Side-chain replacements in a minibinder against a Heyndrickxia head-tail connector protein

The site on this Heyndrickxia head-tail connector protein posed a problem of mixed chemistry. Its largely helical surface placed leucines and methionines, which favor burial, beside amides, hydroxyls and charges, which need water or a polar partner. All structures and binding changes below were computed by modelling the interface, and none was measured.

Target sequence, possibly a single domain: MLLALIKKQLRIDGSEEDDLLTFYIDEAKETLKGKGIPEVKDSNTYNLAIMLLVMKRYENEGVEKGINDSLQTLILDLKAGALVEKNKSGGSE

Starting 88-residue minibinder: NDDDDDDDDKKRGIYITIHLYILYLMAAGKSPEEIIKEAARILRLFLKNSDDKEEKKAIRKLLKKASKLGGDADDISKFKEEIAKEAQ

The two are predicted to dock like this:
């Protein structure tokens, strides 16, 4: 689903870059994990953050600058959500 | 001069982000009512964290348009198309 939406946003019609974009999706997941945001199944804002990271990786400087504020905002919100979930579960250690 | 260019980038970035979010919510099978609610929620989040005057203006304009939507599929399609134009 994310791959198809990313391609639609980027106006990519073929499958020639599917492996590259899939790598960027995986890279984005690791980036968020490194920031304390574990992968969240069925989280709309998590998936949006992934797609924005892929766009930032793929696109030119103008688009990158334009989405950085939105991306930072989503990351802060996701970090807050991750902290709340950790506290609810008693911090499974 | 450089401030004007940065303002356009940030404004366009909001349109890009919200257009992509609406596409995602549609593909996830969300109802038009849920899409409007989620779009408004995330726009309020962006507004809260924005310190750019032109970015705030764009966000407020989108929130105003969202508040007028009736919650059917045609309204969402029109809203999305308006955003896509601004994201160009």
């Amino acid at each position: 689903m994310l791959l198809a939406l990313i391609k639609k946003q980027l106006r990519i019609d073929g499958s020639e870059e599917d492996d590259l974009l899939t790598f960027y999706i995986d890279e984005a997941k690791e980036t968020l994990k490194g920031k304390g945001i574990p992968e969240v199944k069925d989280s709309n804002t998590y998936n949006l953050a992934i797609m924005l990271l892929v766009m930032k990786r793929y696109e030119n400087e103008g688009v990158e600058k334009g989405i950085n504020d939105s991306l930072q905002t989503l990351i802060l919100d996701l970090k807050a959500g991750a902290l709340v979930e950790k506290n609810k579960s008693g911090g499974s250690e | 001069n450089d401030d004007d260019d940065d303002d356009d980038d940030k404004k366009r970035g909001i349109y890009i982000t919200i257009h992509l979010y609406i596409l995602y919510l549609m593909a996830a099978g969300k109802s038009p009512e849920e899409i409007i609610k989620e779009a408004a929620r995330i726009l309020r989040l962006f507004l809260k964290n924005s310190d750019d005057k032109e970015e705030k203006k764009a966000i407020r304009k989108l929130l105003k348009k969202a508040s007028k939507l009736g919650g059917d599929a045609d309204d969402i399609s029109k809203f999305k198309e308006e955003i896509a134009k601004e994201a160009q």

Each variant was built on and compared with the baseline, the best design up to that point. Residues belong to the binder unless assigned to the target.

(1) The first variant combined p.Asp9Tyr and p.Tyr24Arg. Loop residue Asp9 had grazed the target, whereas Tyr24, in helix 1, had packed against target Met1, Leu2, Leu5 and Met51 and hydrogen-bonded to target Asn44 and Asn47. As a result of the pair, predicted affinity decreased sharply. No reliable pose emerged, plausibly because a charge had replaced a ring in a largely nonpolar pocket.

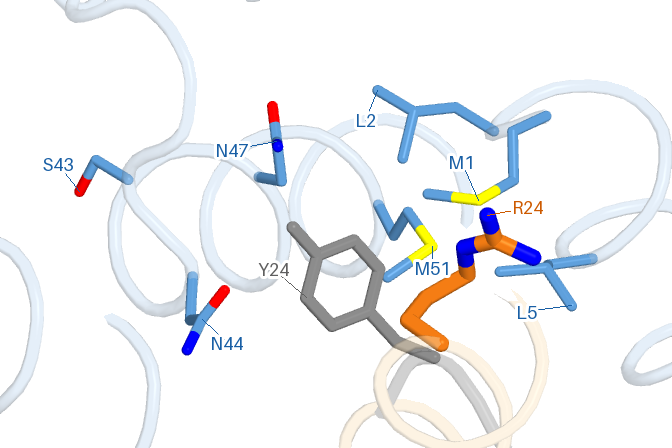
The p.Tyr24Arg replacement, overlaid on the earlier pose near target Met1, Leu5, Asn47 and Met51, with the old side chain gray, the new one orange and target residues blue. These views use one predicted model apiece and draw its polar contacts as dashes; the text follows the consensus of the predictions, so the two can differ.

(2) The replacements p.Lys10Arg, p.Leu23Ile and p.Leu25Gln altered a salt bridge to target Asp69 and packing on target Lys8 and Asn44, respectively. Where these were made, modelled affinity fell steeply. Arg10 kept the bridge, Ile23 shifted to target Leu5, and Gln25 scarcely reached target Asn44, so altered leucine packing seemed the likelier cause.

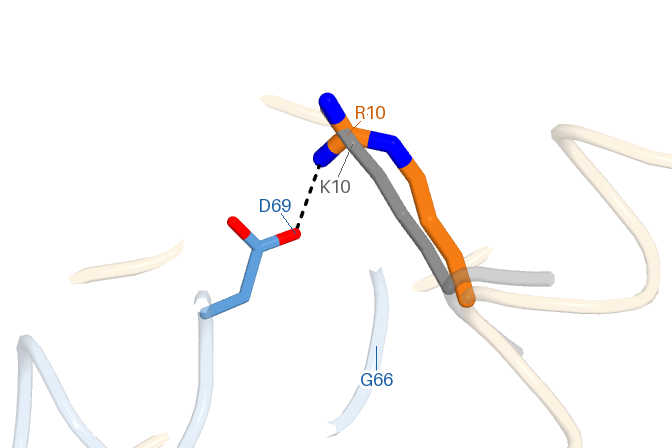
The p.Lys10Arg replacement beside target Gly66 and Asp69.

(3) Next, p.Asp9Ser changed the lightly touching loop residue and p.Tyr21Leu replaced a ring resting on target Asn44 and Leu48. This variant was predicted to bind better and became the baseline. Leu21 retained target Leu48, while target Asn44 exchanged its hydrogen bond with Tyr24 for one with Glu38 of helix 2. The smaller leucine may have made room for Glu38, although neither replacement was tested alone.

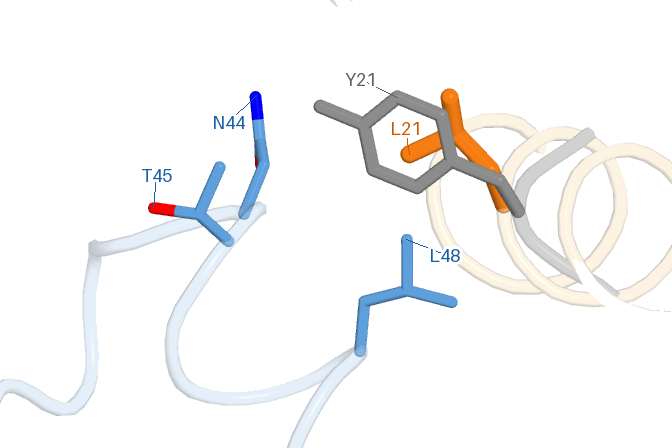
The p.Tyr21Leu replacement near target Asn44, Thr45 and Leu48.

(4) In helix 2, p.Glu38Ala removed that new hydrogen-bond partner, and p.Phe46Gln replaced a ring lying on target Ser70, Thr73 and Leu74. Computed affinity was similar to that of the baseline, which was retained. Gln46 hydrogen-bonded to target Ser70, and Arg41 formed a salt bridge with target Asp77. Such polar gains may have offset the lost contacts.

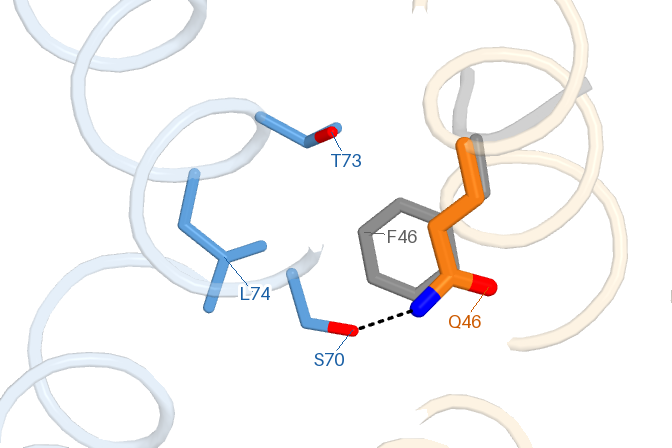
The p.Phe46Gln replacement near target Ser70, Thr73 and Leu74.

(5) The set p.Leu21Gln, p.Tyr24Ala and p.Asn49Asp changed residues touching target Leu48, the pocket around target Leu5 and Met51, and target Thr73, respectively. As a result, expected affinity decreased greatly. Gln21 and Asp49 kept their partners, but Ala24 hardly reached the pocket and could not hydrogen-bond to target Asn47. The vacated space was the most probable cost.

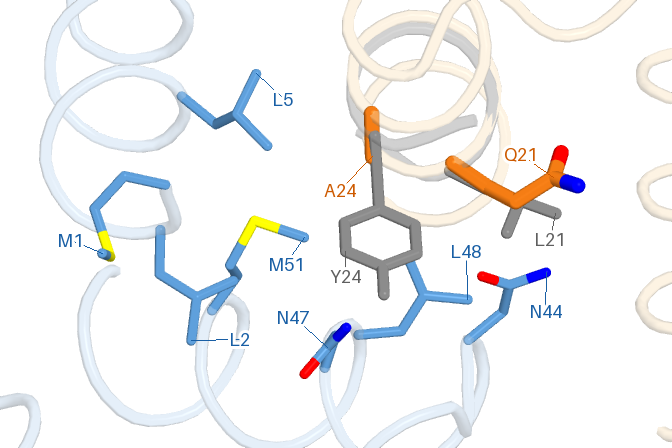
The p.Tyr24Ala and p.Leu21Gln replacements near target Leu5, Asn47, Leu48 and Met51.

(6) This variant carried p.Gly13Asn, p.Leu20Tyr, p.Ile42Leu and p.Glu55Asp. Gly13 and Ile42 had made marginal contact, Glu55 had lain near the like-charged target Asp69, and Leu20 had packed on target Gln9, Met51, Leu52 and Met55. With these changes, predicted affinity dropped far below the baseline. The binder could not be placed with confidence; crowding by Tyr20 or Asn13 was one possible reason.

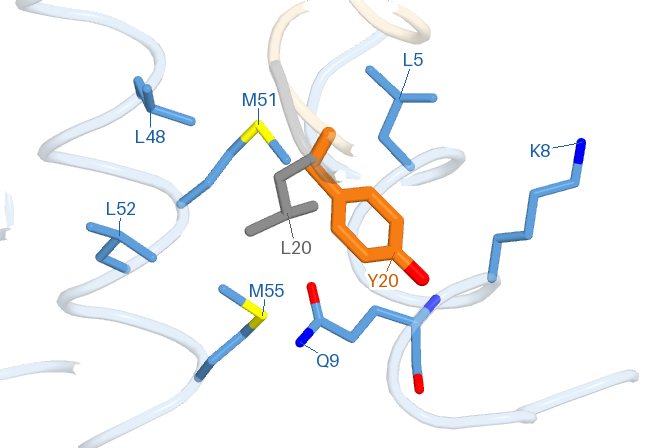
The p.Leu20Tyr replacement among target Gln9, Met51, Leu52 and Met55.

(7) The replacements p.Arg12Lys, p.Ala39Thr, p.Phe46His and p.Asn49Arg came together. Arg12 had brushed target Val63, Ala39 had lacked a steady partner, Phe46 had covered target Ser70, Thr73 and Leu74, and Asn49 had touched target Thr73. The variant was expected to bind better, and all four were carried forward. His46 kept the ring's packing and added a hydrogen bond to target Ser70, which probably suited this partly polar patch. Lys12 packed on target Val63 and Arg49 hydrogen-bonded to target Thr73, so the credit could not be assigned.

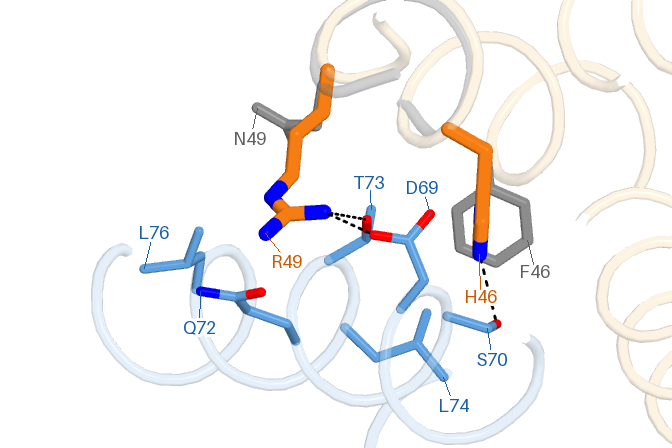
The p.Phe46His and p.Asn49Arg replacements near target Ser70, Gln72, Thr73, Leu74 and Leu76.

(8) The combination p.Ile16Val, p.Leu20Arg, p.Ile42Asn and p.Arg49Leu altered residues packed, respectively, on target Val63, the Met51 patch, Leu74 and the Thr73 region. Against the baseline, modelled affinity was much lower. No dependable pose was found. Arginine's bulk and charge probably fitted poorly against target Met51 and Leu52, though the other replacements may have contributed.

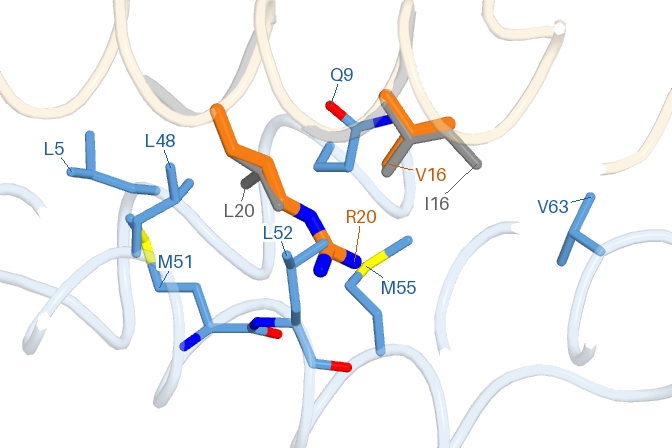
The p.Leu20Arg and p.Ile16Val replacements, overlaid on the earlier pose near target Met51, Leu52 and Val63.

(9) Here p.Ala27Met enlarged a residue touching target Met1 and Leu5, and p.Leu45His replaced one resting on target Asp77. In consequence, computed affinity decreased markedly. Both new residues kept those partners, while Lys12 and Ile16 lost target Val63. The contacts did not clearly explain so large a decline.

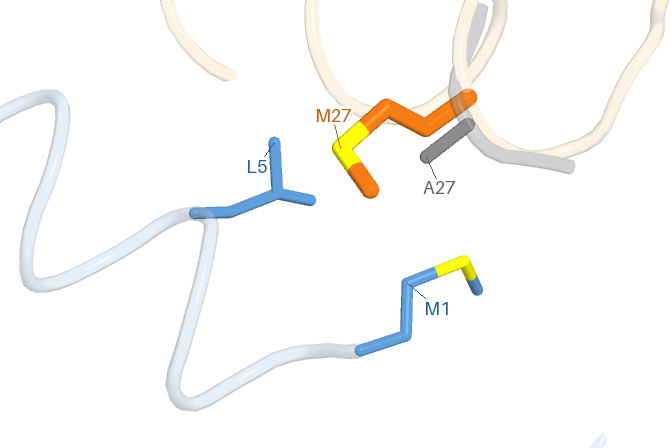
The p.Ala27Met replacement beside target Met1 and Leu5.

(10) Helix 1 received p.Lys10Phe, p.Leu21Met and p.Leu23Val. Lys10 had by now only skimmed target Gly66 and Asp69, while the leucines had packed on target Leu48 and Lys8. Where these replacements were made, predicted affinity fell a long way. Phe10 lay against target Lys65 and Asp69, Val23 lost target Lys8, and Met21 reached target Asn44, which lost its hydrogen bond to Glu38. The added packing apparently did not compensate.

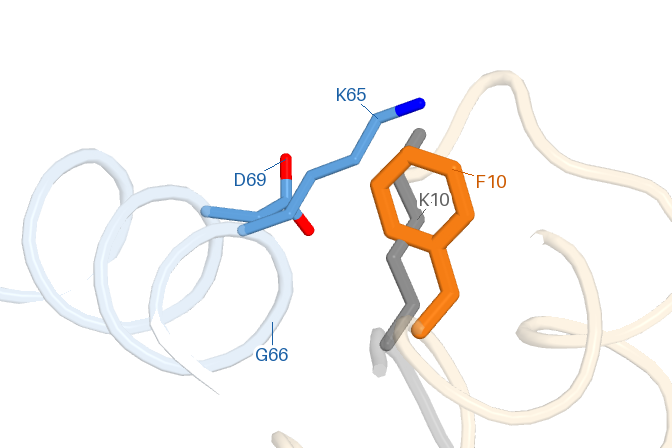
The p.Lys10Phe replacement near target Lys65, Gly66 and Asp69.

(11) The same lysine was changed by p.Lys10Trp, alongside p.Asp52Ser at a loop position with no steady target contact. This variant was predicted to bind worse. Neither new residue found a lasting partner, and Ser9 lost a hydrogen bond to the backbone of target Gly66. A large ring may have been poorly suited to this charged edge.

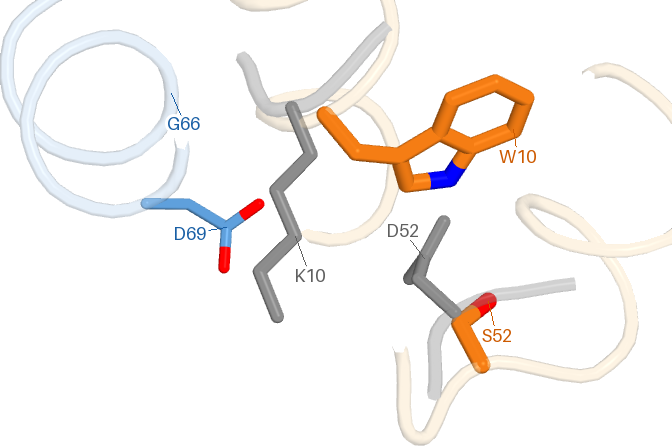
The p.Lys10Trp and p.Asp52Ser replacements, with target Gly66 and Asp69.

(12) The replacements p.Lys12Thr, p.Leu23Val and p.Leu25Lys changed residues packed on target Val63, Lys8 and Asn44, respectively. Relative to the baseline, expected affinity was far lower. Val23 kept its contact and Lys25 gained a hydrogen bond to target Asn44, but Thr12 lost touch with the target. Two β-branched residues, which favor helices less, may also have strained helix 1.

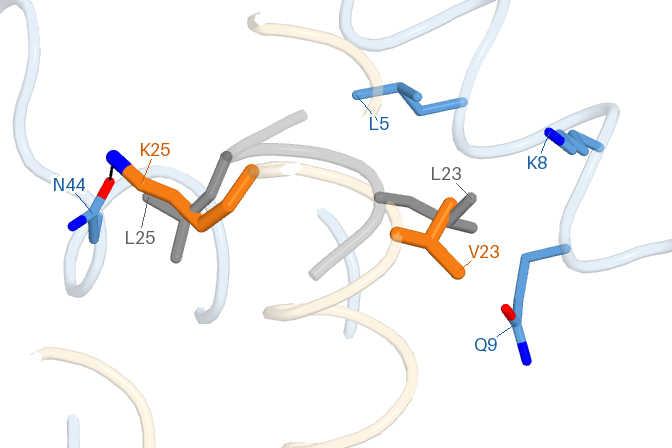
The p.Leu23Val and p.Leu25Lys replacements near target Leu5, Lys8 and Asn44.

(13) This variant combined p.Asp2Val, p.Ser9Phe, p.Leu23Ile and p.Arg49Ser. Asp2 had no steady partner, Ser9 had bonded to the target Gly66 backbone, Leu23 had touched target Lys8, and Arg49 had spanned target Gln72, Thr73 and Leu76. As a result of the replacements, modelled affinity decreased. Phe9 packed on target Lys65 without the hydrogen bond, Ile23 moved to target Leu5, and Ser49 held only target Thr73. No single cause could be separated.

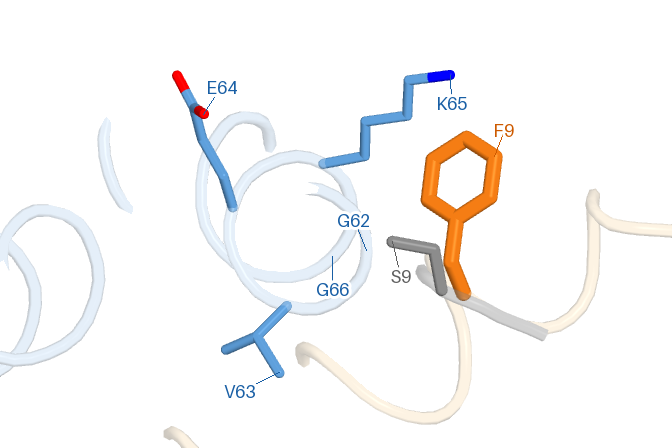
The p.Ser9Phe replacement near target Lys65 and Gly66.

(14) Next came p.Thr17Val, p.Leu23Asn and p.Arg49Asn. Thr17 had packed on target Leu48 and Leu52 and hydrogen-bonded to target Ser70; Leu23 and Arg49 had the contacts just described. Where these were made, computed affinity climbed, and the variant became the baseline. Val17 kept both leucine contacts, with a methyl group probably suiting them better than a hydroxyl. Asn23 made little contact and the restored Asn49 touched only target Thr73. Lys12 gained a salt bridge to target Glu64, another possible source of the improvement.

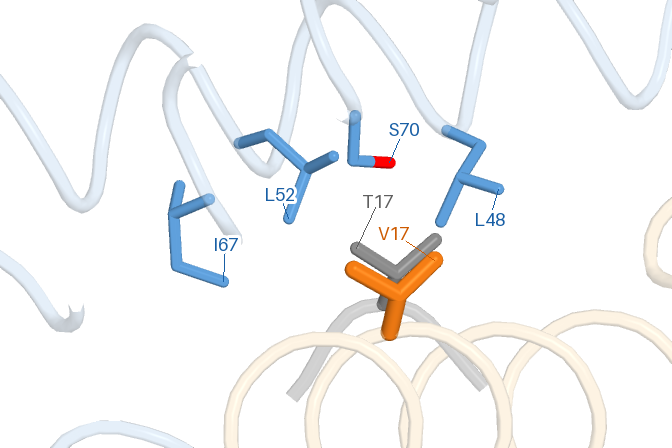
The p.Thr17Val replacement near target Leu48, Leu52 and Ser70.

(15) The reversions p.Lys12Arg and p.Val17Thr accompanied p.Asp8Lys and p.His19Ser. Lys12 had paired with target Glu64 and Val17 with the two leucines, while Asp8 and His19 had grazed target Lys65 and Gln9. The variant was predicted to bind much worse. Thr17 regained its hydrogen bond to target Ser70, but Arg12 did not keep the salt bridge and Lys10 lost packing on target Lys65 and Gly66. Weaker contact along this charged edge may have outweighed the restored bond.

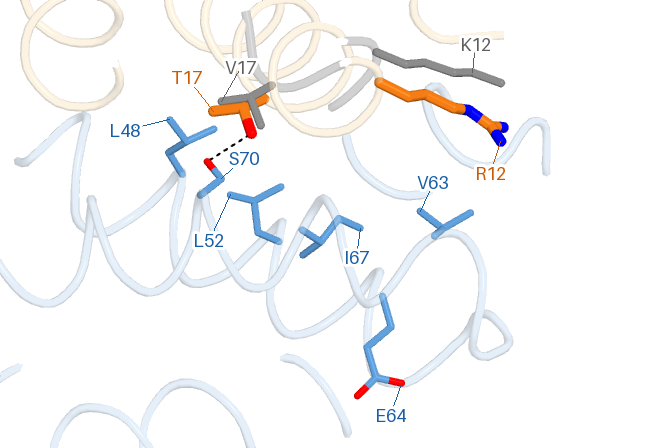
The p.Val17Thr and p.Lys12Arg replacements near target Leu48, Leu52, Glu64 and Ser70.

(16) The set p.Ile16Leu, p.Leu21Phe and p.Leu25Lys replaced residues lying on target Glu64 and Ile67, on target Leu48, and on target Asn44, respectively. Versus the baseline, modelled affinity was substantially lower. Leu16 shifted toward target Met55 and Val63, Phe21 and Lys25 both touched target Asn44, and the Lys12 salt bridge disappeared. As with tyrosine and methionine, a longer side chain at position 21 may have crowded target Asn44.

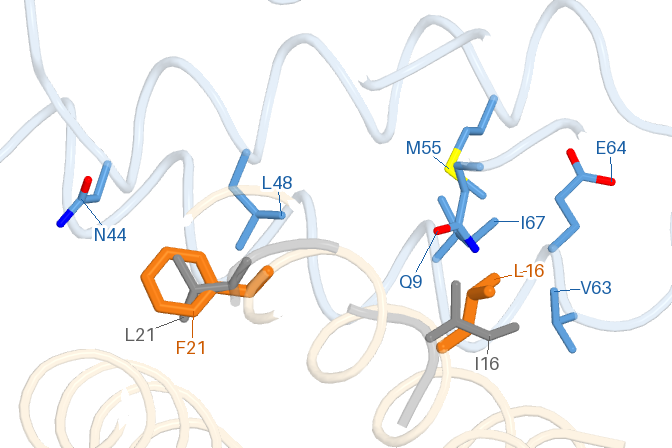
The p.Ile16Leu and p.Leu21Phe replacements near target Asn44, Leu48, Met55, Glu64 and Ile67.

(17) In helix 2, p.Ile42Leu changed a residue only loosely touching target Thr45 and Leu48, and p.Leu45Glu changed one packed on target Thr73 and Asp77. As a result, expected affinity decreased sharply. Leu42 remained marginal, while Glu45 brought a negative charge close to target Asp77. Repulsion and lost packing were the likely costs.

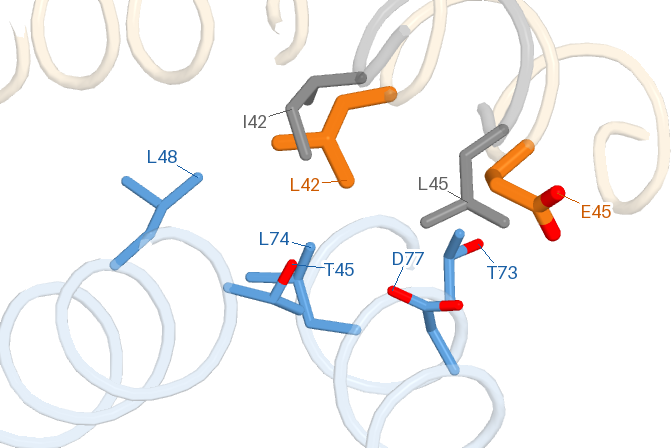
The p.Leu45Glu and p.Ile42Leu replacements near target Thr45, Thr73, Leu74 and Asp77.

(18) The replacements p.Lys12Met, p.Gly13Ser, p.Ile16Gln and p.Leu45Gly changed three residues facing target Glu64 and its neighbors, plus the leucine on target Thr73 and Asp77. With these in place, predicted affinity fell steeply. The pose shifted: Met12 settled on target Leu52, Met55 and Ile67, while Ser13, Gln16 and Gly45 made little or no contact. Both Lys10 and position 12 lost their salt bridges, which had presumably helped to position the binder.

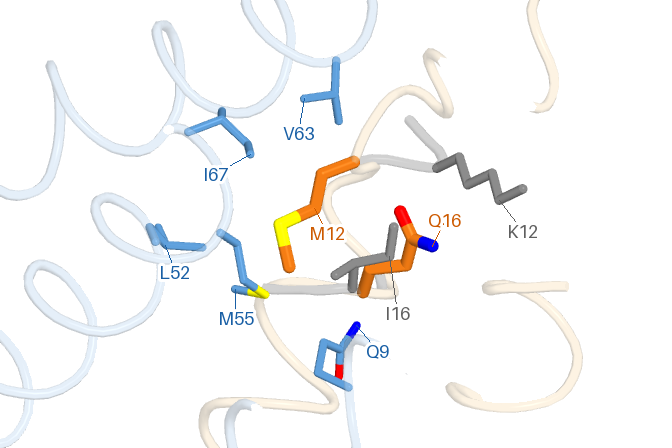
The p.Lys12Met and p.Ile16Gln replacements near target Gln9, Leu52, Met55 and Ile67, with the old binder overlaid on the new pose.

The best design was variant 14, which had a confidently modelled interface and was predicted to bind far better than the start. It carried p.Asp9Ser, p.Arg12Lys, p.Thr17Val, p.Tyr21Leu, p.Leu23Asn, p.Ala39Thr and p.Phe46His.

Final sequence: NDDDDDDDSKKKGIYIVIHLLINYLMAAGKSPEEIIKETARILRLHLKNSDDKEEKKAIRKLLKKASKLGGDADDISKFKEEIAKEAQ

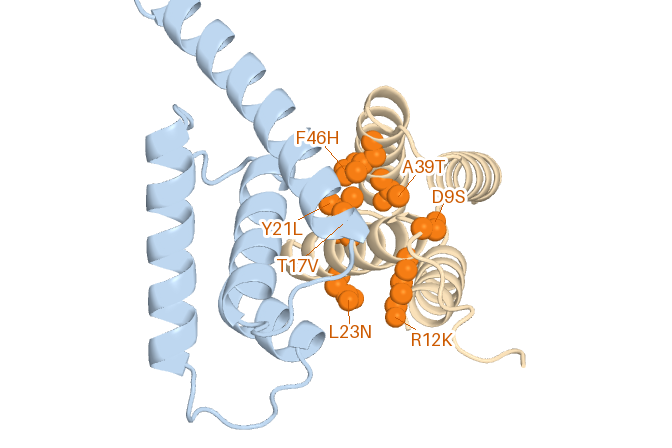
The final complex, with the target pale blue, the binder pale orange and side chains that differ from the start shown as orange spheres.

Because replacements always came in groups, the preferences at individual positions remained inferences. The predictions favored a nonpolar face on helix 1: Val17, Leu20 and Leu21 over the target's Leu48, Met51 and Leu52 patch, Ile16 on target Ile67, and a small Ala27 beside target Met1. Tyr24 made the broadest contact, filling the pocket around target Leu5 and Met51 while hydrogen-bonding to target Asn47. On helix 2, the predictions favored Leu45 for packing and His46 as a ring able to bond to target Ser70, with Glu38 and Arg41 bonding to target Asn44 and Thr45. At the edge, Lys10 and Lys12 complemented target Asp69 and Glu64.

The changes to avoid, judging by the variants predicted to bind worse, were loss of Tyr24, bulky or charged residues at position 20, aromatics at position 10, β-branching at position 23, polar substitutes for Leu25, and replacement of Leu45, particularly by an acid facing target Asp77.